# Fitting an antibody to an acyl carrier protein

The starting design is an antibody Fv that rests its heavy-chain and light-chain loops against helices and loops of the target, an acyl carrier protein from Henriciella sp.

Target: MQINPDLILDYFGNELFIDTSEITNETVLFSSGLIDSFNMINLIMFIEETCQTKITPSEITLDNLDSIEKILTFLSDRSTGD

Starting design: VH: QVQLVQSGAEVKKPGSSVKVSCKASGGIDIFDTLSWVRQAPGQGLEWMGWIMVVFSNANYAQKFQGRVIITADESSNTAYMELNSLKSEDTAVYYCAKEYLVTEEPGGRVESFPIGIWGQGTMVTVSS VL: DIVLTQTPLSLPVSLGDQASISCRSSQSLVHSNGYTFLHWYLQKPGQSPKLLIYKASDRFSGVPDRFSGSGSGTDFTLKISRVEAEDLGVYFCSQNLNRRSITFGAGTKLELK

Predicted complex (target, then binder):
């Protein structure tokens, strides 16, 4: 299954119970504190399951994950470049 | 079973800095969040900030913003808290603490994250 | 900041007494996910705090069943059904609903009469 912004927003709202009404693809997630450590763990598990992949510790960075746009770019780049 | 072991007591002069270490005997996981909390003699507990280890991303209580630096070194299983521009009011026991992650079931959603594991504390005395 | 007000600040008891400690929050501690982010700690003399109760009422591993937590919204109570010598110390409530501003109550000292 290919992940997209709507799947991520649905996960935020339905499973993490985050108010998504003001979240855009550029909204800062982790460095803003919007997503905390336990929601981070749940989000990473969701991505791994949805994309049937494993995110390595070295790939867990703000450059890769700190917005929906960064998450989508990261997943796109690794599927074509790896 | 994680144990948090902190560095020893320190005596400091006003205007100097202190760096307290906190070593996790069971290791520091990339998903760990570590807090620093202090307690002045005869006083209550005051949260200073936390660090999300995986991102090396620290957040600080507003009172300490600009004076405190919280870091973690995953390779040595050690977190650090540095407090700058010390004043006599900074005399306190400084604790590191780790969030306890609770899930309802194995492999399930993380449910809760109270601070559950505390180091033994480090007394920092600031006097001229 | 969410202010937590504990009462009483000092609670003299005899061993075997029932004890009750109150914590009141300046705002609701119920998260949109339904969980209550109010926790209780015991700090014995010369020791670091230990977690007793999380999510208002759930006992942490190894905590005796004589400890119980109750309440919701803004008003919370910790009860000890029969005080033992090892229960003496300072009890703190804490909230982590707002992760950028974790706060603690001022503490309640449980001490012998």
């Amino acid at each position: 299954m290919q992940i997209n912004p709507d799947l991520i927003l649905d996960y935020f709202g339905n499973e993490l119970f985050i108010d998504t009404s003001e979240i855009t693809n550029e909204t800062v997630l982790f460095s803003s504190g919007l997503i905390d450590s336990f929601n981070m763990i749940n989000l990473i598990m969701f991505i791994e399951e949805t994309c049937q992949t494993k995110i390595t510790p070295s790939e867990i960075t703000l450059d890769n994950l700190d917005s929906i746009e960064k998450i989508l770019t990261f997943l796109s780049d690794r599927s074509t470049g790896d | 079973q994680v144990q948090l072991v902190q560095s020893g007591a320190e005596v400091k002069k006003p205007g100097s800095s202190v760096k307290v270490s906190c070593k996790a005997s069971g290791g520091i996981d990339i998903f760990d969040t570590l807090s620093w909390v202090r307690q002045a003699p005869g006083q209550g507990l005051e949260w200073m900030g936390w660090i999300m280890v995986v991102f090396s991303n620290a957040n600080y209580a507003q009172k300490f913003q600009g004076r405190v630096i919280i870091t973690a070194d995953e390779s040595s299983n050690t977190a650090y808290m540095e407090l700058n521009s010390l004043k006599s009011e900074d005399t306190a026991v400084y604790y590191c603490a780790k969030e306890y992650l609770v899930t309802e079931e194995p492999g399930g959603r993380v449910e809760s994250f109270p601070i559950g594991i505390w180091g033994q504390g480090t007394m920092v005395t600031v006097s001229s | 900041d969410i202010v937590l007000t504990q009462t009483p600040l000092s609670l003299p008891v005899s061993l075997g007494d029932q004890a009750s400690i109150s914590c009141r929050s300046s705002q609701s501690l119920v998260h949109s996910n339904g969980y209550t982010f109010l926790h209780w700690y015991l700090q014995k003399p010369g020791q670091s705090p230990k977690l007793l109760i999380y999510k208002a009422s759930d006992r942490f591993s190894g905590v005796p069943d004589r400890f119980s937590g109750s309440g919701s919204g803004t008003d919370f109570t910790l009860k000890i059904s029969r005080v033992e010598a090892e229960d003496l110390g300072v009890y703190f409530c804490s909230q982590n609903l707002n992760r950028r501003s974790i706060t603690f109550g001022a503490g309640t000292k449980l001490e012998l009469k």

Numbering runs sequentially along each chain. Heavy-chain F31, M52, V54 and F55 cover a largely nonpolar patch around target M40, while heavy-chain T33 hydrogen-bonds to target S37. Heavy-chain V110 and F113 meet target F38, and the light chain reaches target F17, S32 and D36. All structures and binding effects here are computed, and none has been measured.

## Step 1

Light-chain R99, in CDR-L3, lies against target D36. How does the R99K variant bind compared with the parent sequence, the best design so far?

It is predicted to bind about as well, and the starting design remains the parent. Lysine keeps the positive charge, which may be enough beside an aspartate, but its contacts cannot be assigned reliably.

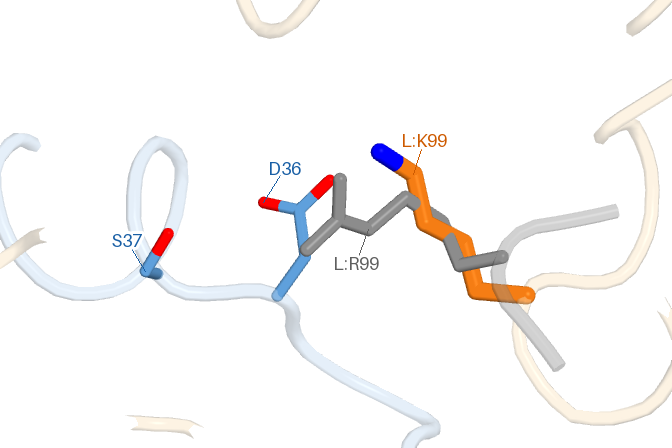
Light-chain R99K beside target D36 and S37, with the old side chain gray, the new one orange and target residues blue. These views use one predicted model apiece and draw its polar contacts as dashes; the text counts only contacts that most of the models share.

## Step 2

Heavy-chain F55, in CDR-H2, nestles among target F30, M40, I60, T61, L62 and L65. Heavy-chain G108 grazes target N42 and M45, and light-chain S32 hydrogen-bonds to the target F17 backbone. If built, would a variant with heavy-chain F55Y and G108A and light-chain S32L beat the parent sequence?

Probably not; it is predicted to fall short and is dropped. Its pose is uncertain. Burying a tyrosine hydroxyl could be costly, but any of the substitutions may be responsible.

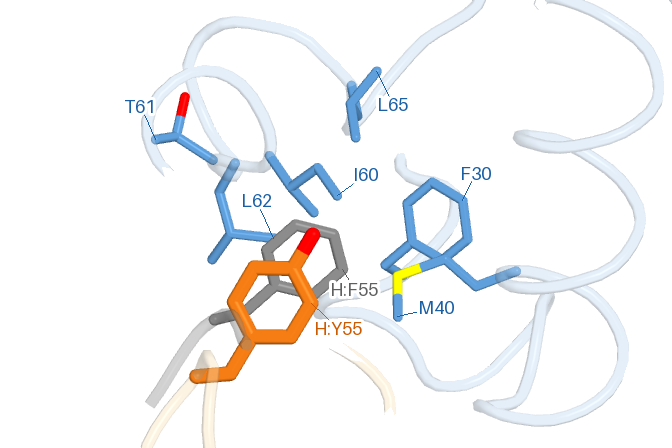
Heavy-chain F55Y with target F30, M40, I60, T61, L62 and L65.

## Step 3

Heavy-chain N57, near F55 and its nonpolar patch, hydrogen-bonds to the target F30 backbone, while heavy-chain E99 just reaches target S37. True or false: with heavy-chain F55Y, N57T and E99Y, the antibody no longer binds as well as the parent sequence?

True, it is expected to bind less well, and the parent stays. No dependable pose emerges. F55Y is shared with step 2, which makes it a suspect without isolating it.

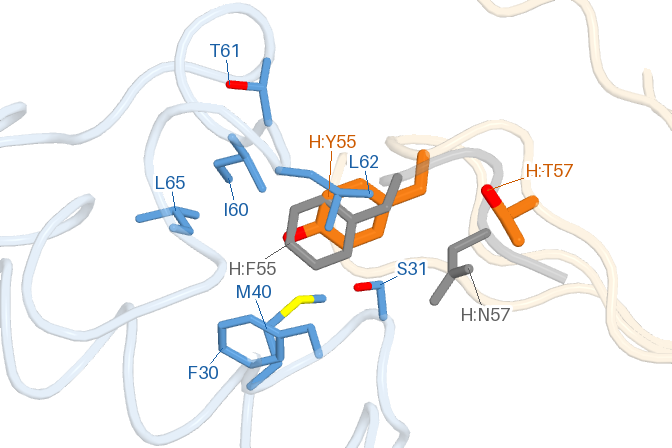
Heavy-chain F55Y and N57T with target residues including F30, S31, M40 and L62.

## Step 4

Heavy-chain F55V alone shortens the side chain facing target F30, M40 and L62. Does it strengthen or weaken the complex?

It weakens the modelled complex, so F55 stays. Valine cannot be placed with confidence, but it is probably too short to fill the space the ring occupies.

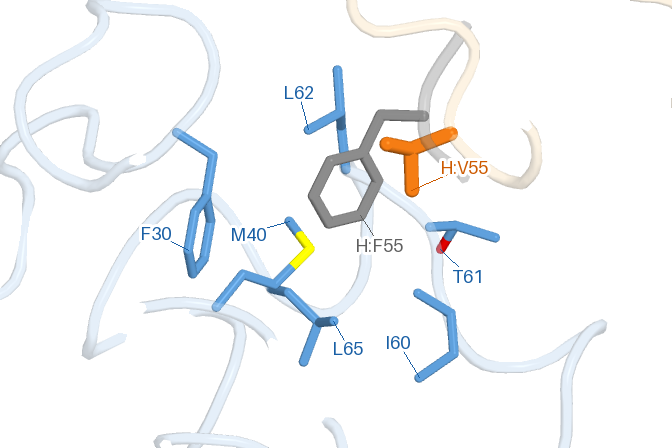
Heavy-chain F55V with target F30, M40, I60, T61, L62 and L65.

## Step 5

Heavy-chain F55T offers threonine to the same nonpolar patch. How does this variant bind compared with the parent sequence?

It is predicted to bind more weakly and is set aside. Its contacts are unresolved, but threonine resembles valine in shape, so lost bulk could explain both results.

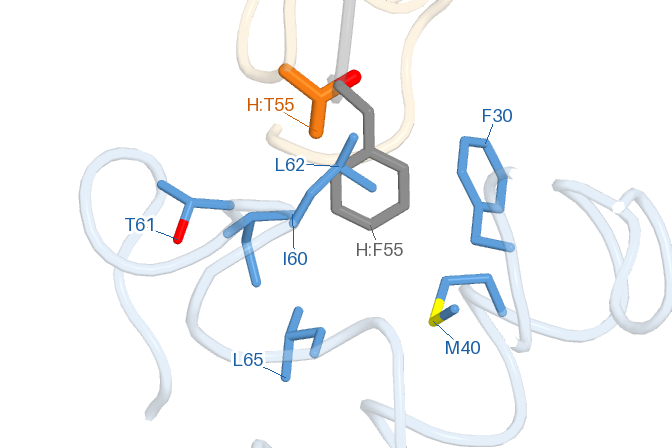
Heavy-chain F55T with target F30, M40, I60, T61, L62 and L65.

## Step 6

In CDR-H3, heavy-chain E99 skims target S37, heavy-chain L101 skims target I41, and heavy-chain R109 lightly meets target E15, F17 and N42. Would a variant built with E99F, L101I and R109L outbind the parent sequence?

Probably not; its computed binding is weaker, and the parent stays. The loop trades charged side chains for nonpolar ones, but without a trustworthy pose the contacts offer no explanation.

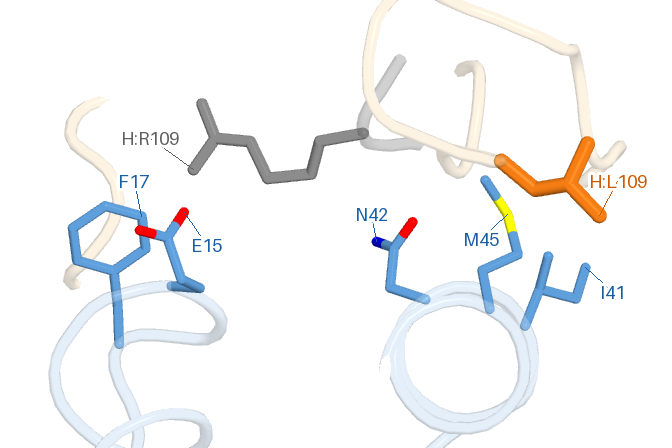
Heavy-chain R109L, laid onto the earlier design's pose, with target E15, F17, I41, N42 and M45.

## Step 7

Heavy-chain F55 occupies the nonpolar patch. Heavy-chain V110, in CDR-H3, touches target F38, I41 and N42, and its backbone hydrogen-bonds to that asparagine. True or false: with F55L and V110Y, the antibody binds less well than the parent sequence?

False; predicted binding is about equal, and the parent is retained. Heavy-chain L55 keeps target M40, I60, T61 and L62, while heavy-chain Y110 meets target I41 and M45 and preserves the backbone bond. Target F38 loses heavy-chain F113 but gains heavy-chain L101 and S112 and light-chain R99. Leucine may be large enough where valine is not, although the substitutions could also offset each other.

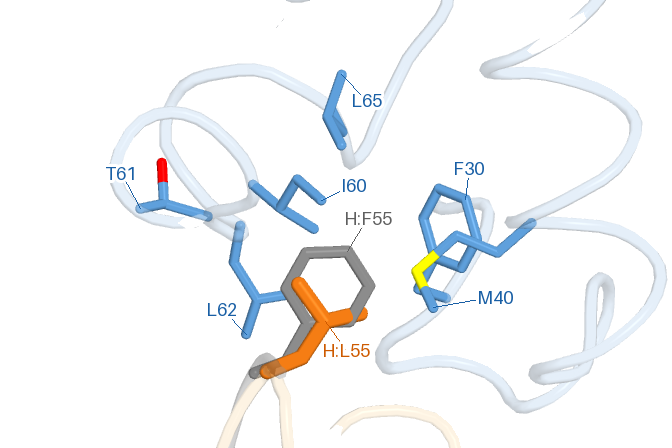
Heavy-chain F55L with target F30, M40, I60, T61, L62 and L65.

## Step 8

Heavy-chain I30, in CDR-H1, leans on target P57, and heavy-chain V110 on target F38, I41 and N42. Do I30L and V110P together strengthen or weaken the complex?

They are predicted to do neither and are not kept. Both new side chains touch the same partners as before. Proline, lacking an amide hydrogen, loses the backbone bond to target N42, which suggests that this bond is dispensable here.

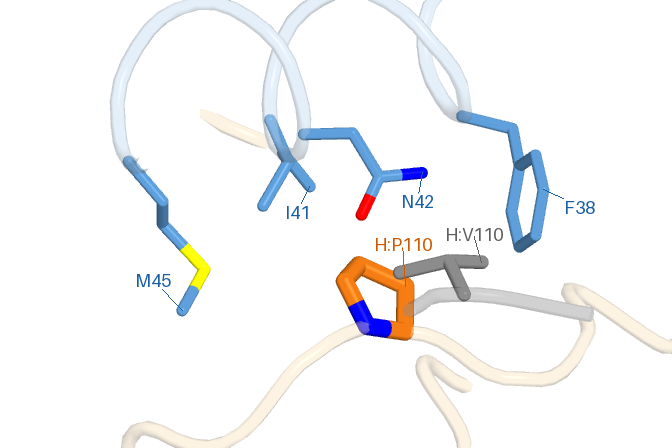
Heavy-chain V110P with target F38, I41, N42 and M45.

## Step 9

Heavy-chain T33, in CDR-H1, hydrogen-bonds to target S37, next to target D36. How does the T33D variant bind compared with the parent sequence?

It is predicted to bind far more tightly and becomes the parent sequence. Heavy-chain D33 sits against target S37 and hydrogen-bonds to both its side chain and its backbone. S37 begins a helix, where exposed backbone amides suit a carboxylate, and this plausibly outweighs repulsion from target D36.

The surroundings adjust too. Heavy-chain W50 gains target G33, heavy-chain M52 gains target F30, and heavy-chain N57 bonds to the target S31 backbone. Heavy-chain I30 and F113 release target P57 and F38, respectively.

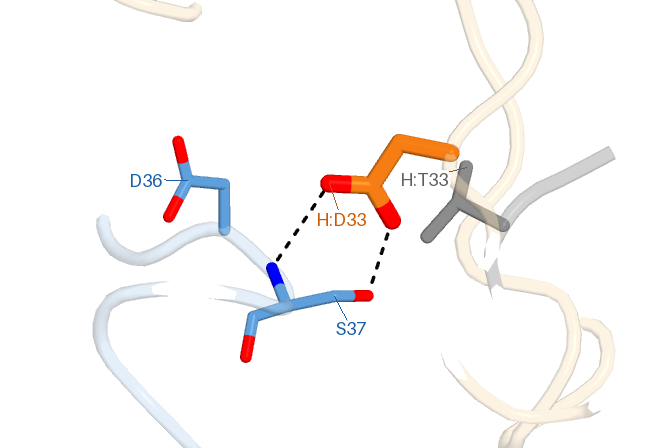
Heavy-chain T33D with target D36 and S37.

## Step 10

Heavy-chain F31 covers target M40, I41 and I60, heavy-chain D33 holds target S37, and light-chain N33 touches target F17. If made, would a variant with heavy-chain F31I and D33T and light-chain N33Y beat the parent sequence?

Probably not; it is predicted to fall far short and is discarded. Its placement is unclear. Reversing step 9 could account for the loss, though the other substitutions may contribute.

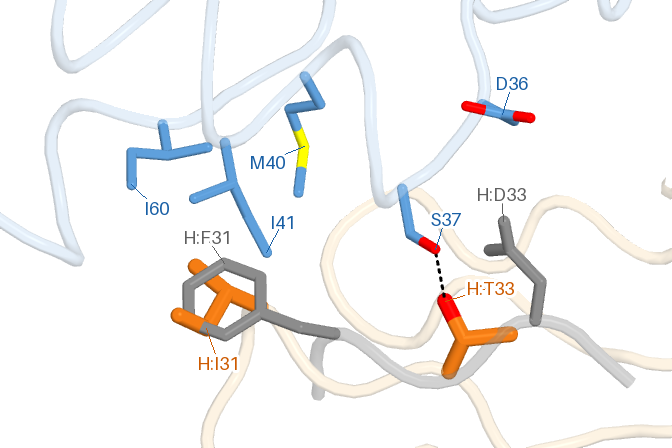
Heavy-chain F31I and D33T with target D36, S37, M40, I41 and I60.

## Step 11

Heavy-chain D33 bonds to target S37, while heavy-chain E111 only brushes target F38. True or false: with D33N and E111W, the antibody no longer binds as well as the parent sequence?

True, it is expected to bind far less well, so the parent stays. No reliable pose is available. Neutral asparagine may suit the helix end less well than aspartate, but the bulky tryptophan could also be responsible.

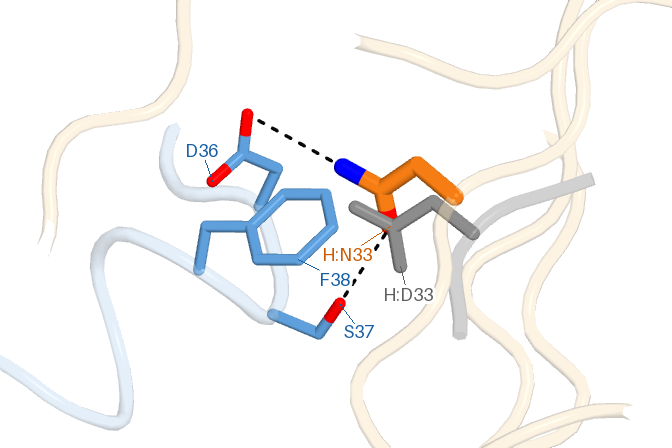
Heavy-chain D33N with target D36, S37 and F38.

## Step 12

Heavy-chain V110 now touches target F38 and bonds through its backbone to target N42. Light-chain Y35, in CDR-L1, rests on target F17. Do heavy-chain V110L and light-chain Y35E strengthen or weaken the complex?

They greatly weaken it in the prediction and are dropped. Heavy-chain L110 meets target F38 and I41 without the backbone bond, and light-chain E35 makes no lasting contact. Since earlier variants tolerate changes at heavy-chain 110, replacing an aromatic partner of target F17 with a charge seems the likelier cause.

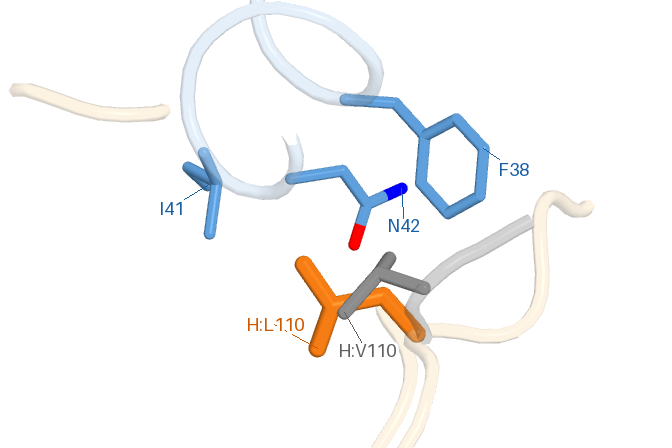
Heavy-chain V110L with target F38, I41 and N42.

## Step 13

Heavy-chain R109 lies against target N42, and light-chain Y35 against target F17. How does a variant with heavy-chain R109D and light-chain Y35F bind compared with the parent sequence?

Its predicted binding is far weaker, and the parent stands. Neither new residue holds a consistent contact. Aspartate might be repelled by nearby target E15, or the tyrosine hydroxyl might help position its ring; this step cannot separate the two.

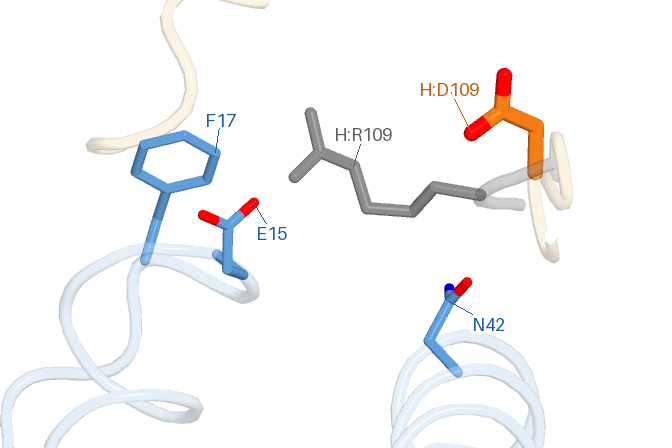
Heavy-chain R109D with target E15, F17 and N42.

## Step 14

Heavy-chain E99 now touches target F38 and sits near the like charge of target D36, while heavy-chain G108 has no stable partner. If built, would a variant with E99Y and G108H beat the parent sequence?

Probably not; they are predicted to be about even, and the parent stays. Heavy-chain Y99 only grazes target D36, and heavy-chain H108 grazes target M45. Relief of repulsion may balance lost packing.

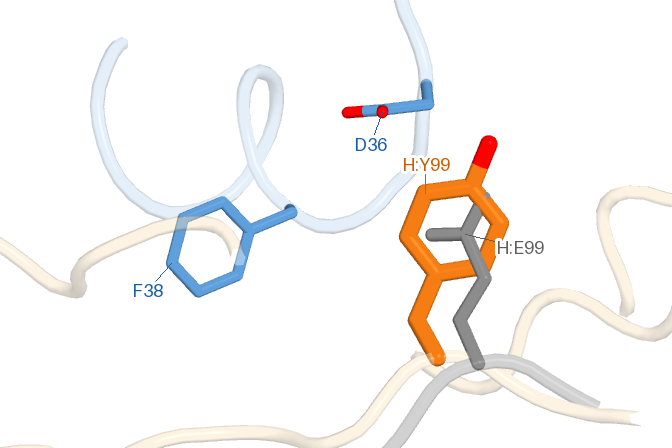
Heavy-chain E99Y with target D36 and F38.

## Step 15

Heavy-chain N57 touches target S31 and hydrogen-bonds to the backbone of target F30 and S31. Light-chain N33 contacts target F17. True or false: with heavy-chain N57T and light-chain N33T, the antibody binds less well than the parent sequence?

False; it is predicted to bind better, and both substitutions are carried forward. Heavy-chain T57 still touches target S31 but loses the hydrogen bonds, and light-chain T33 keeps target F17. These contacts do not explain the gain. Branched threonine might steady either loop, but neither substitution can take sole credit.

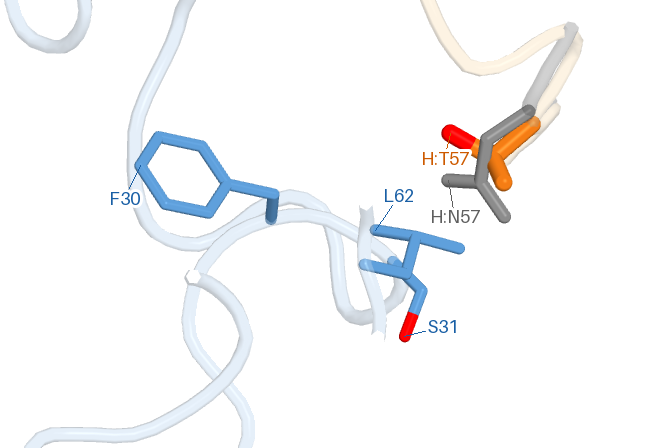
Heavy-chain N57T with target F30, S31 and L62.

## Step 16

Light-chain S32 in CDR-L1 and D58 in CDR-L2 have no persistent target contact, while light-chain R100 in CDR-L3 lies over target S32 and G33. Do light-chain S32G, D58T and R100P strengthen or weaken the complex?

They strengthen the modelled complex and are all kept. Light-chain P100 touches target G33, while light-chain G32 and T58 remain without steady partners. Proline may stiffen its loop favorably, but no new contact at these positions accounts for the gain, and their effects cannot be separated.

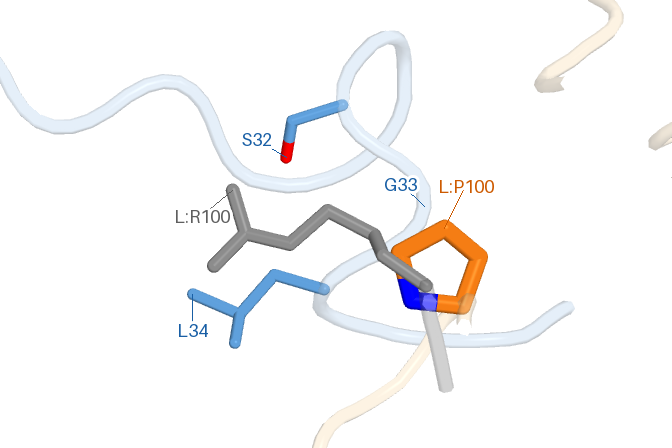
Light-chain R100P with target S32, G33 and L34.

## The resulting design

The best design comes from step 16 and carries heavy-chain T33D and N57T with light-chain S32G, N33T, D58T and R100P. It is predicted to bind far better than the start, and its interface is modelled with moderate confidence.

Final design: VH: QVQLVQSGAEVKKPGSSVKVSCKASGGIDIFDDLSWVRQAPGQGLEWMGWIMVVFSTANYAQKFQGRVIITADESSNTAYMELNSLKSEDTAVYYCAKEYLVTEEPGGRVESFPIGIWGQGTMVTVSS VL: DIVLTQTPLSLPVSLGDQASISCRSSQSLVHGTGYTFLHWYLQKPGQSPKLLIYKASTRFSGVPDRFSGSGSGTDFTLKISRVEAEDLGVYFCSQNLNRPSITFGAGTKLELK

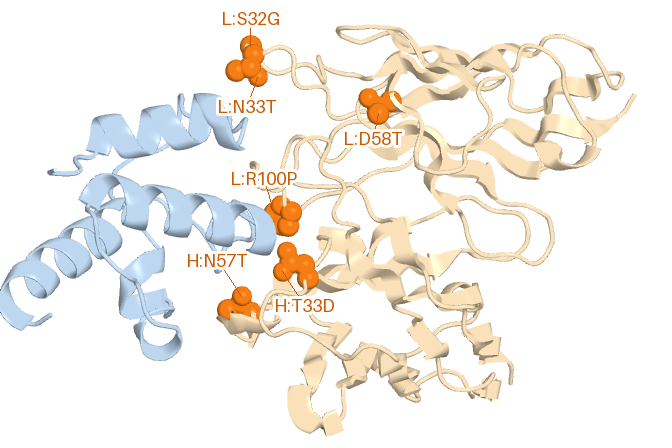
The whole final complex, with the target pale blue, the binder pale orange and side chains that differ from the start as orange spheres.

## What this target wants

The predictions most clearly favor aspartate at heavy-chain 33, bonded to target S37 at the start of its helix. They also favor a large nonpolar side chain at heavy-chain 55, phenylalanine or possibly leucine, joining heavy-chain F31, M52 and V54 around target M40.

In the favored design, target F17 is covered by light-chain H31, T33 and Y35. Arginines form salt bridges, heavy-chain R109 with target E15 and light-chain R99 with target D36, while nonpolar heavy-chain L101 and V110 cover target F38. Compact heavy-chain T57 and light-chain P100 fit the target loop from S31 to G33, though their support comes only from combined substitutions.

The predictions argue against valine or threonine at heavy-chain 55 and against giving up heavy-chain D33. Less certainly, because other substitutions accompany them, they disfavor tyrosine at heavy-chain 55 and acidic residues at heavy-chain 109 or light-chain 35.